Client: The target is adenylyl-sulfate kinase from a Cytophagales bacterium: MILWIAGQSKSGKTTLAKEFIKRIPDAVHLDGDRMRDTINKDLGLSQSDREENCWRIARLASELESQGKDVIVSVIAPYRELRWDIKRTIDCNFIILQGGMEHPDYPFEYDECACHSSSRNCAN

The starting nanobody, numbered sequentially along its chain, is: DVQLQESGGGLVQAGGSLRLSCAASGSTSSILFMGWWRQAPGKEREFVARILFGILTELADSVKGRFTISIDSAENTLALQMNRLKPEDTAVYYCFALTRNEYWGQGTQVTVSS

In silico complex, binder last:
């Protein structure tokens, strides 16, 4: 299972991720800030770099799941089309948190309707 | 495995109230969250409400102030209290539970007449 907690900075993504990890033994937590400090250190804040950051994390989550791991992702993932493309590709569940701090350069695009008929129902 | 059974749907006049229930059975201790989705004729299934860890509630903007979600942990029963119902609330309402897998109920019809 891959569970992706998305939302604005300071919306509580990491806090919610920690609650899920307490309840899912041996879950792997992929945190966006920690990934940018480590394996994604080369990426900046442009839209293309944000999309690349999300795709690297999505591919890593998929590989970990293929090895029998449950994966909890806490990444902003602000672009609606990006979240939809990820969901179609790796079969993950999105939880989109409201609130937090909006950034003018990458405002969060909330889902306006049901998801685009992927292999899973839209959770948000 | 988790089994979900919805009840409480029916026909109600606009401005009326209904209470939906969803009884969960099987491996219920593994449930991470439960919720309600709905599907109107000719539309995609849409989020209505969910409750995480039995305490954190989220509602869709279209139902805030009218709908309330709660869970009776002793009976593993999810409830949706629907007040001030509108014709636009007419849909099949599905109970949902997430464990390592997704589980859906069979749905219960809610029809709001004008």
């Amino acid at each position: 299972m891959i569970l992706w907690i998305a939302g604005q900075s300071k919306s509580g993504k990491t806090t919610l991720a920690k609650e899920f990890i307490k309840r899912i033994p041996d879950a792997v937590h992929l945190d966006g800030d920690r990934m940018r400090d480590t394996i994604n250190k080369d990426l900046g804040l442009s839209q293309s770099d944000r999309e690349e950051n999300c795709w690297r994390i999505a591919r890593l989550a998929s590989e970990l799941e293929s090895q029998g791991k449950d994966v909890i992702v806490s990444v902003i993932a602000p672009y609606r089309e990006l979240r939809w493309d990820i969901k179609r590709t790796i079969d993950c569940n999105f939880i989109i948190l409201q609130g937090g701090m909006e950034h003018p350069d990458y405002p969060f695009e909330y889902d306006e309707c049901a998801c685009h008929s992927s292999s899973r129902n839209c959770a948000n | 495995d988790v089994q979900l059974q919805e009840s409480g749907g029916g026909l109600v006049q606009a401005g009326g109230s209904l209470r939906l229930s969803c009884a969960a059975s099987g491996s219920t201790s593994s449930i991470l969250f439960m919720g309600w989705w709905r599907q109107a004729p000719g539309k995609e299934r849409e989020f209505v409400a969910r409750i995480l860890f039995g305490i954190l509630t989220e509602l869709a903007d279209s139902v805030k102030g009218r709908f309330t979600i709660s869970i009776d942990s002793a009976e593993n029963t999810l409830a949706l209290q629907m007040n001030r119902l509108k014709p636009e609330d007419t849909a099949v309402y599905y109970c949902f539970a997430l464990t390592r897998n997704e589980y859906w109920g069979q749905g219960t019809q809610v029809t709001v007449s004008s």

Consultant: All structures and binding outcomes here are computed predictions, not measurements.

Client: The first round is R50→T in the binder's CDR2, where the arginine grazes target I95 and I96. What happens?

Consultant: The modelled interface deteriorates, and no reliable pose emerges. Such light contacts hardly explain it, though threonine may lack the necessary reach.

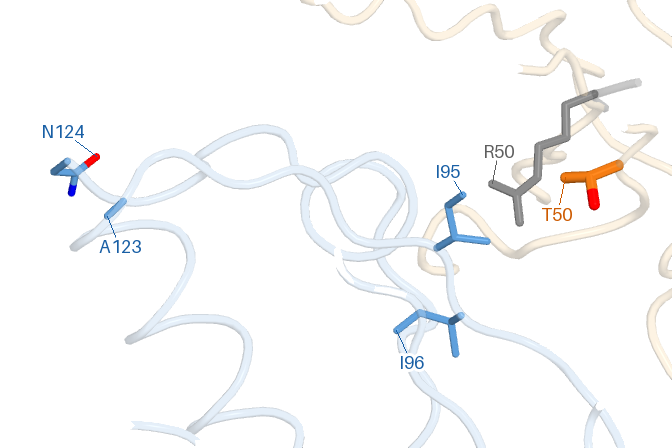
R50→T beside target I95, I96, A123 and N124, with the old side chain gray, the new orange and target residues blue. Here and below, any dashes link polar atoms that lie close in one sampled model; the text follows the consensus of the predictions, so the two can differ.

Client: What about L32→I + F53→I? L32 in CDR1 rests against target M1, F20 and I24, and F53 in CDR2 against target L16, E19, F20 and R23.

Consultant: The pair is inferior by the score, with no dependable placement. Branching near the backbone may fit this largely hydrophobic patch poorly, but either replacement could be responsible.

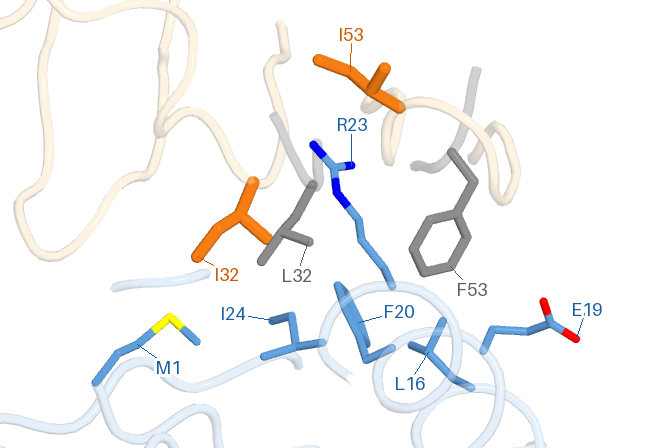
L32→I + F53→I with target M1, L16, E19, F20, R23 and I24.

Client: And R100→F in CDR3, where the arginine forms a salt bridge with target D70?

Consultant: The modelled interface deteriorates, leaving the pose uncertain. Phenylalanine cannot pair with an acid, which probably matters.

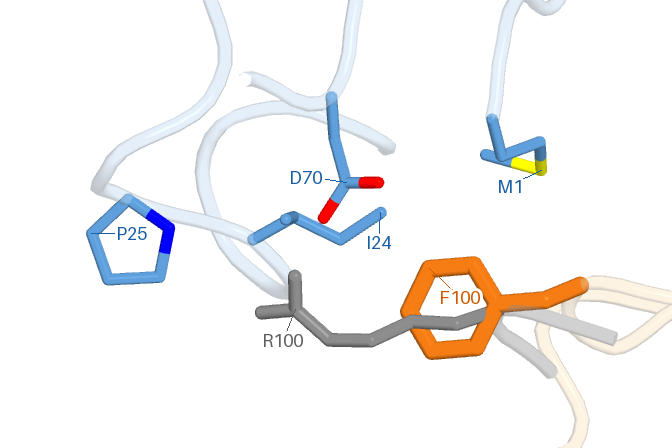
R100→F near target M1, I24, P25 and D70.

Client: Its neighbor T99 only brushes target M1. How does T99→I fare?

Consultant: It is inferior by the score and yields no trustworthy pose. The contacts offer no explanation.

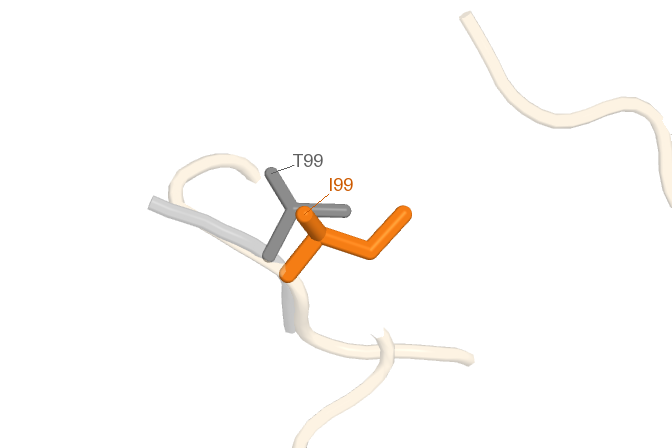
T99→I, with no target residue close enough to draw.

Client: Next is E58→Q in CDR2, where the glutamate lightly touches target I96 and L97.

Consultant: The modelled interface improves, making this the incumbent. The pose shifts, Q58 hydrogen-bonds to the backbone of target I96, and binder K64 bonds to target Q98. Unlike glutamate, the amide can donate a hydrogen bond, which plausibly suits exposed strand backbone.

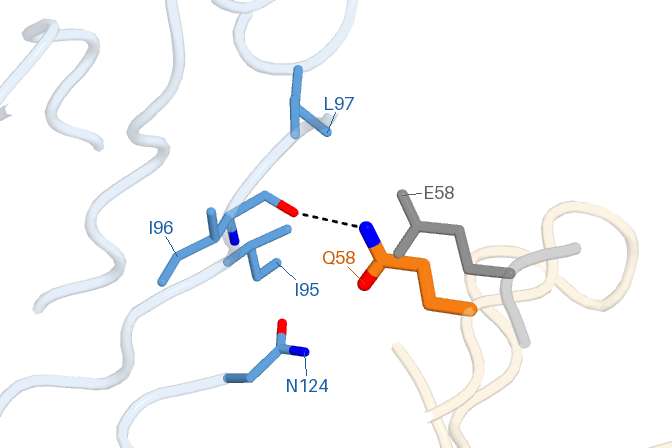
E58→Q beside target I95, I96, L97 and N124.

Client: What if Q58→Y replaces that partner of the target's I96 backbone?

Consultant: Tyrosine is inferior by the score. It leans on target L97 in a shifted pose, where binder L98 gains target N93 but binder L32 loses target F20. The new packing apparently cannot repay those changes and the missing hydrogen bond.

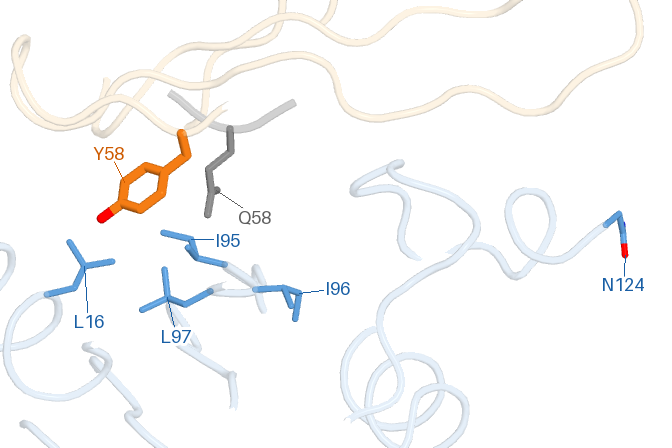
Q58→Y with target L16, I95, I96, L97 and N124.

Client: Consider L56→R + E102→S. L56 in CDR2 skims target L16, while E102 in CDR3 hydrogen-bonds to target N93 and lies near target D91.

Consultant: Together they are superior by the score, and both enter the incumbent. R56 just grazes target L16 and L97, and S102 target N93. Relieving repulsion between E102 and the acidic D91 is a plausible reason, though neither replacement is tested alone.

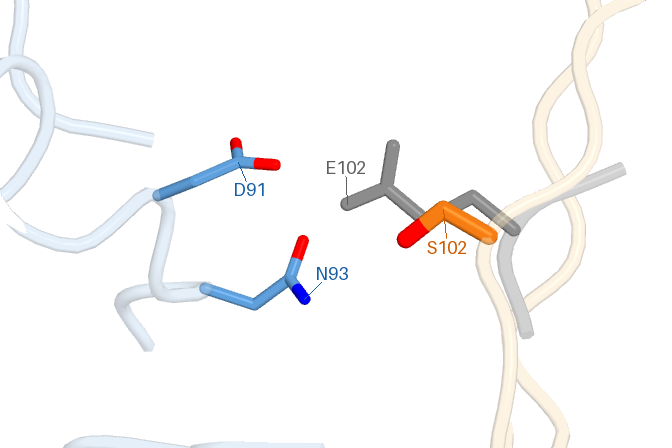
E102→S near target D91 and N93.

Client: Binder L32 now nestles against target M1, F20, R23 and I24. What does L32→V do?

Consultant: The modelled interface deteriorates. Valine retains only target M1 and F20. Binder L98 gains target N93, but binder F33 and F53 lose target F20 and L16 respectively. Leucine's length seems to help seat the whole patch.

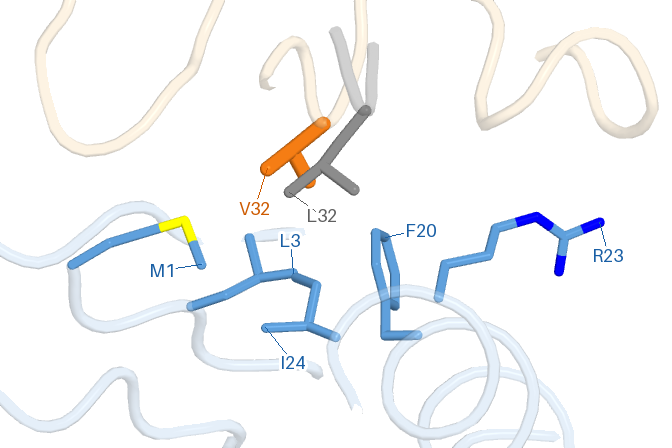
L32→V among target M1, L3, F20, R23 and I24.

Client: And Q58→L, at the residue bonded to the backbone of target I96?

Consultant: By the score, it is inferior. Leucine finds no lasting contact, and although binder L98 picks up target N93, binder L32 loses target R23 and binder F33 loses target F20. Again the amide appears to matter.

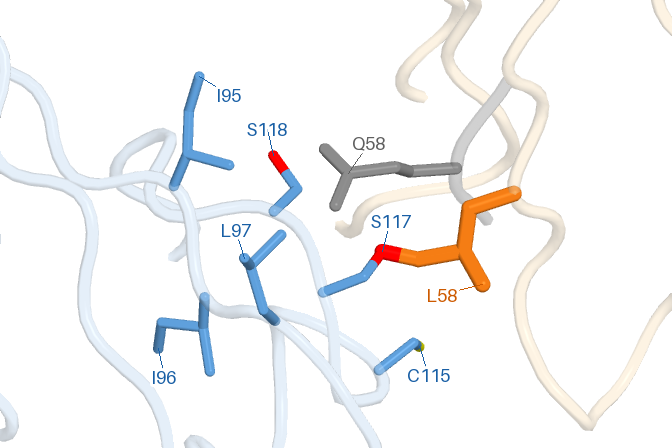
Q58→L with target I95, I96, L97, C115, S117 and S118.

Client: Suppose we take Q58→L + R100→L, where Q58 bonds to target I96 and R100 packs and pairs with target D70?

Consultant: The modelled interface deteriorates sharply, with no credible pose. The drop exceeds that of Q58→L alone, suggesting an added cost from losing the salt bridge.

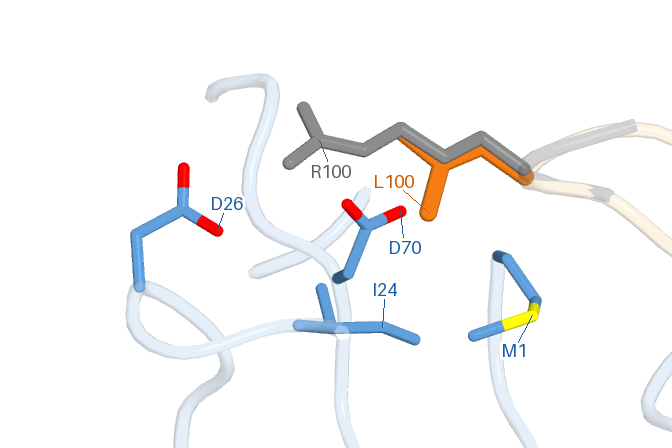
R100→L, laid onto the earlier design's pose, near target M1, I24, D26 and D70.

Client: How about L32→V + R100→P? These touch the target's F20 patch and D70, respectively.

Consultant: That variant is far inferior by the score and has no settled pose. Valine alone costs less, so proline probably adds harm by removing the charge and perhaps constraining CDR3.

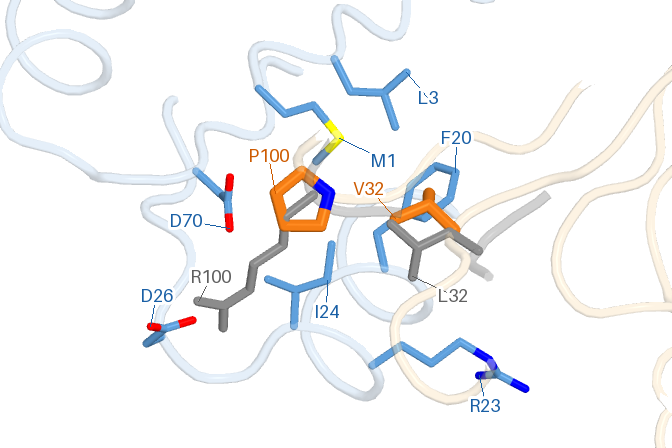
L32→V + R100→P with target M1, L3, F20, R23, I24, D26 and D70.

Client: F33 in CDR1 lies against target F20 and I95. What comes of F33→W?

Consultant: The modelled interface deteriorates. Tryptophan keeps both and adds target L3, while binder R56 packs against target L16. However, binder Q58 loses its backbone bond, binder L32 loses target R23, and binder F47 loses target N124. The larger ring may nudge its neighbors out of position.

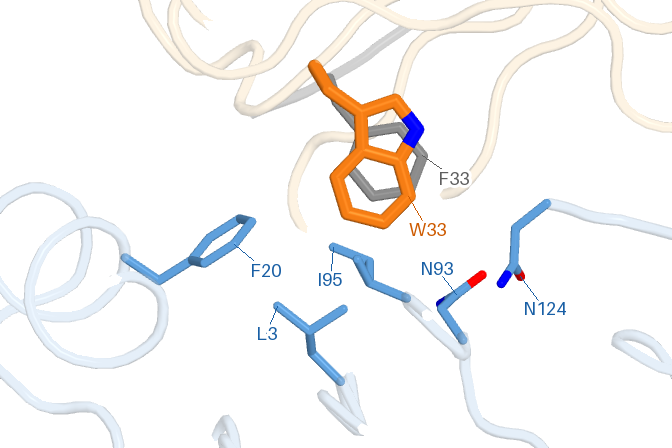
F33→W among target L3, F20, N93, I95 and N124.

Client: Binder R50 now packs against target I95. What about R50→L?

Consultant: Leucine is inferior by the score. It holds no steady contact, although binder Q58 gains target L97 and the backbone of binder L59 bonds to target Q98. As with threonine, arginine's reach or polar tip may be missed.

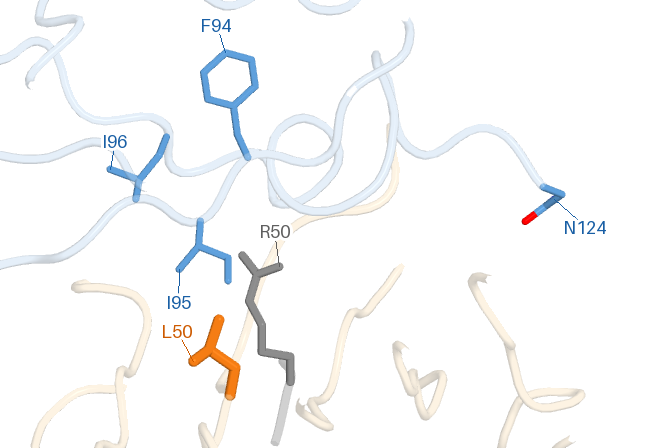
R50→L beside target F94, I95, I96 and N124.

Client: Then F53→A + R100→M? Binder F53 covers target L16, E19, F20 and R23, and R100 pairs with target D70.

Consultant: The modelled interface deteriorates greatly, and the placement is unreliable. The lost charge fits the earlier R100 results, but the ring's share cannot be separated.

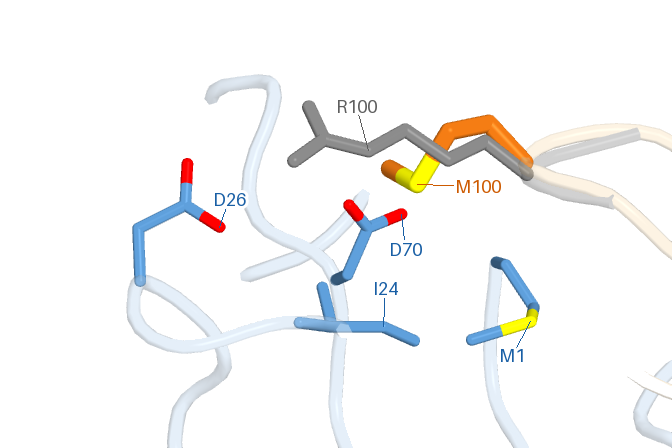
R100→M, laid onto the earlier design's pose, near target M1, I24, D26 and D70.

Client: L52 in CDR2 touches target L16. How does L52→I do?

Consultant: It is superior by the score and joins the incumbent. Isoleucine contacts target L16, F20 and I95, so its shape seems to bridge helix and strand better. Binder R50 gains a salt bridge to target E112, and binder E44 meets target C122. Binder F33, F47 and F53 lose target F20, N124 and L16, respectively.

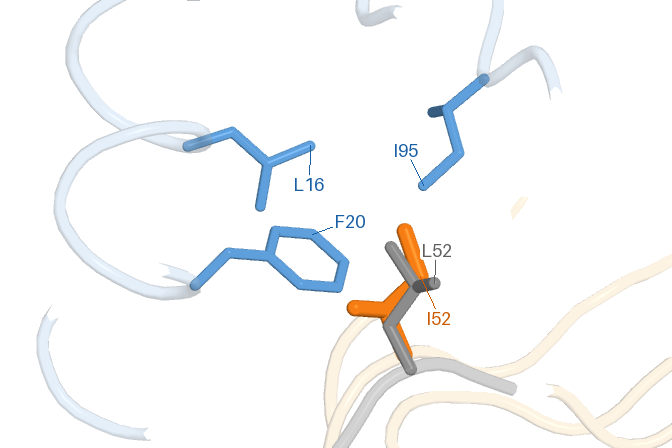
L52→I against target L16, F20 and I95.

Client: What of F33→I + I55→R? Binder F33 rests on target I95, while I55 in CDR2 has no persistent contact.

Consultant: By the score this is much inferior, with no convincing pose. Losing the ring or adding a charge near target R23 could be responsible; the pair cannot tell us which.

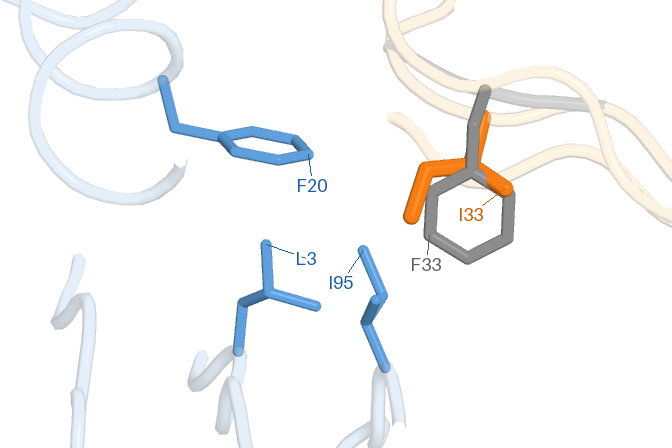
F33→I, laid onto the earlier design's pose, with target L3, F20 and I95.

Client: And F53→K + F96→K? Binder F53 lies on target E19, F20 and R23, and F96, at the base of CDR3, brushes target N93.

Consultant: The modelled interface improves, and both are kept. The backbone of K53 hydrogen-bonds to target R23, and K96 bonds to target N93. Binder E44 trades target C122 for S119, binder R50 trades target E112 for N124, binder F47 regains target N124, and binder L32 loses target M1. Polar contacts may suit these sites, but neither lysine earns separate credit, and a backbone bond does not require lysine.

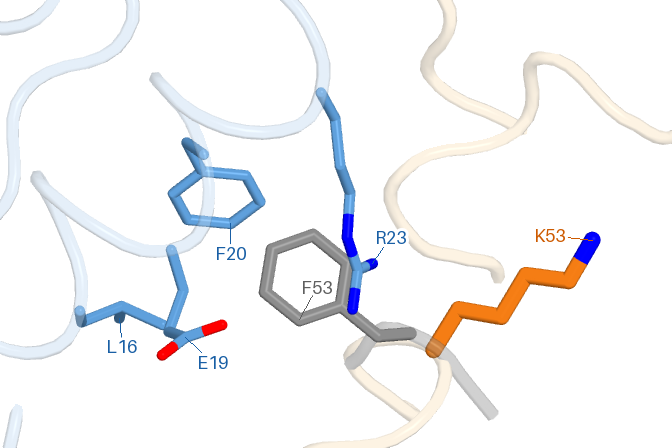
F53→K beside target L16, E19, F20 and R23.

Client: Which design is best overall?

Consultant: This last incumbent, carrying L52→I + F53→K + L56→R + E58→Q + F96→K + E102→S. It is far superior to the start by the score, with a confidently predicted interface: DVQLQESGGGLVQAGGSLRLSCAASGSTSSILFMGWWRQAPGKEREFVARIIKGIRTQLADSVKGRFTISIDSAENTLALQMNRLKPEDTAVYYCKALTRNSYWGQGTQVTVSS

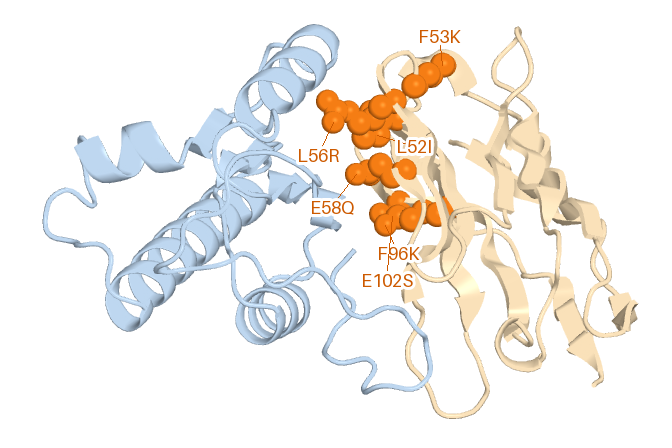
The final complex, target pale blue and binder pale orange, with side chains that differ from the start as orange spheres.

Client: So what does this target want from a binder?

Consultant: The predictions favor a closely fitted hydrophobic center over target L16, F20, I24 and I95, supplied by binder L32, F33 and I52, with I55 alongside.

Around it they favor polar partners. Binder R100 forms salt bridges with target D26 and D70, Q58 bonds to the target's I96 backbone, and R50 reaches the target's F94 backbone and N124. Binder K96 and S102 bond to target N93, though each arrives in a pair. The framework contributes too, with W37 and F47 at target N124, and D61 and K64 at target Q98.

The predictions argue against shortening binder L32, enlarging F33, or replacing R50, Q58 or R100 with the uncharged or hydrophobic alternatives tried, and possibly against an acid facing target D91. Extra packing at one position is not enough when it disturbs the contacts around it.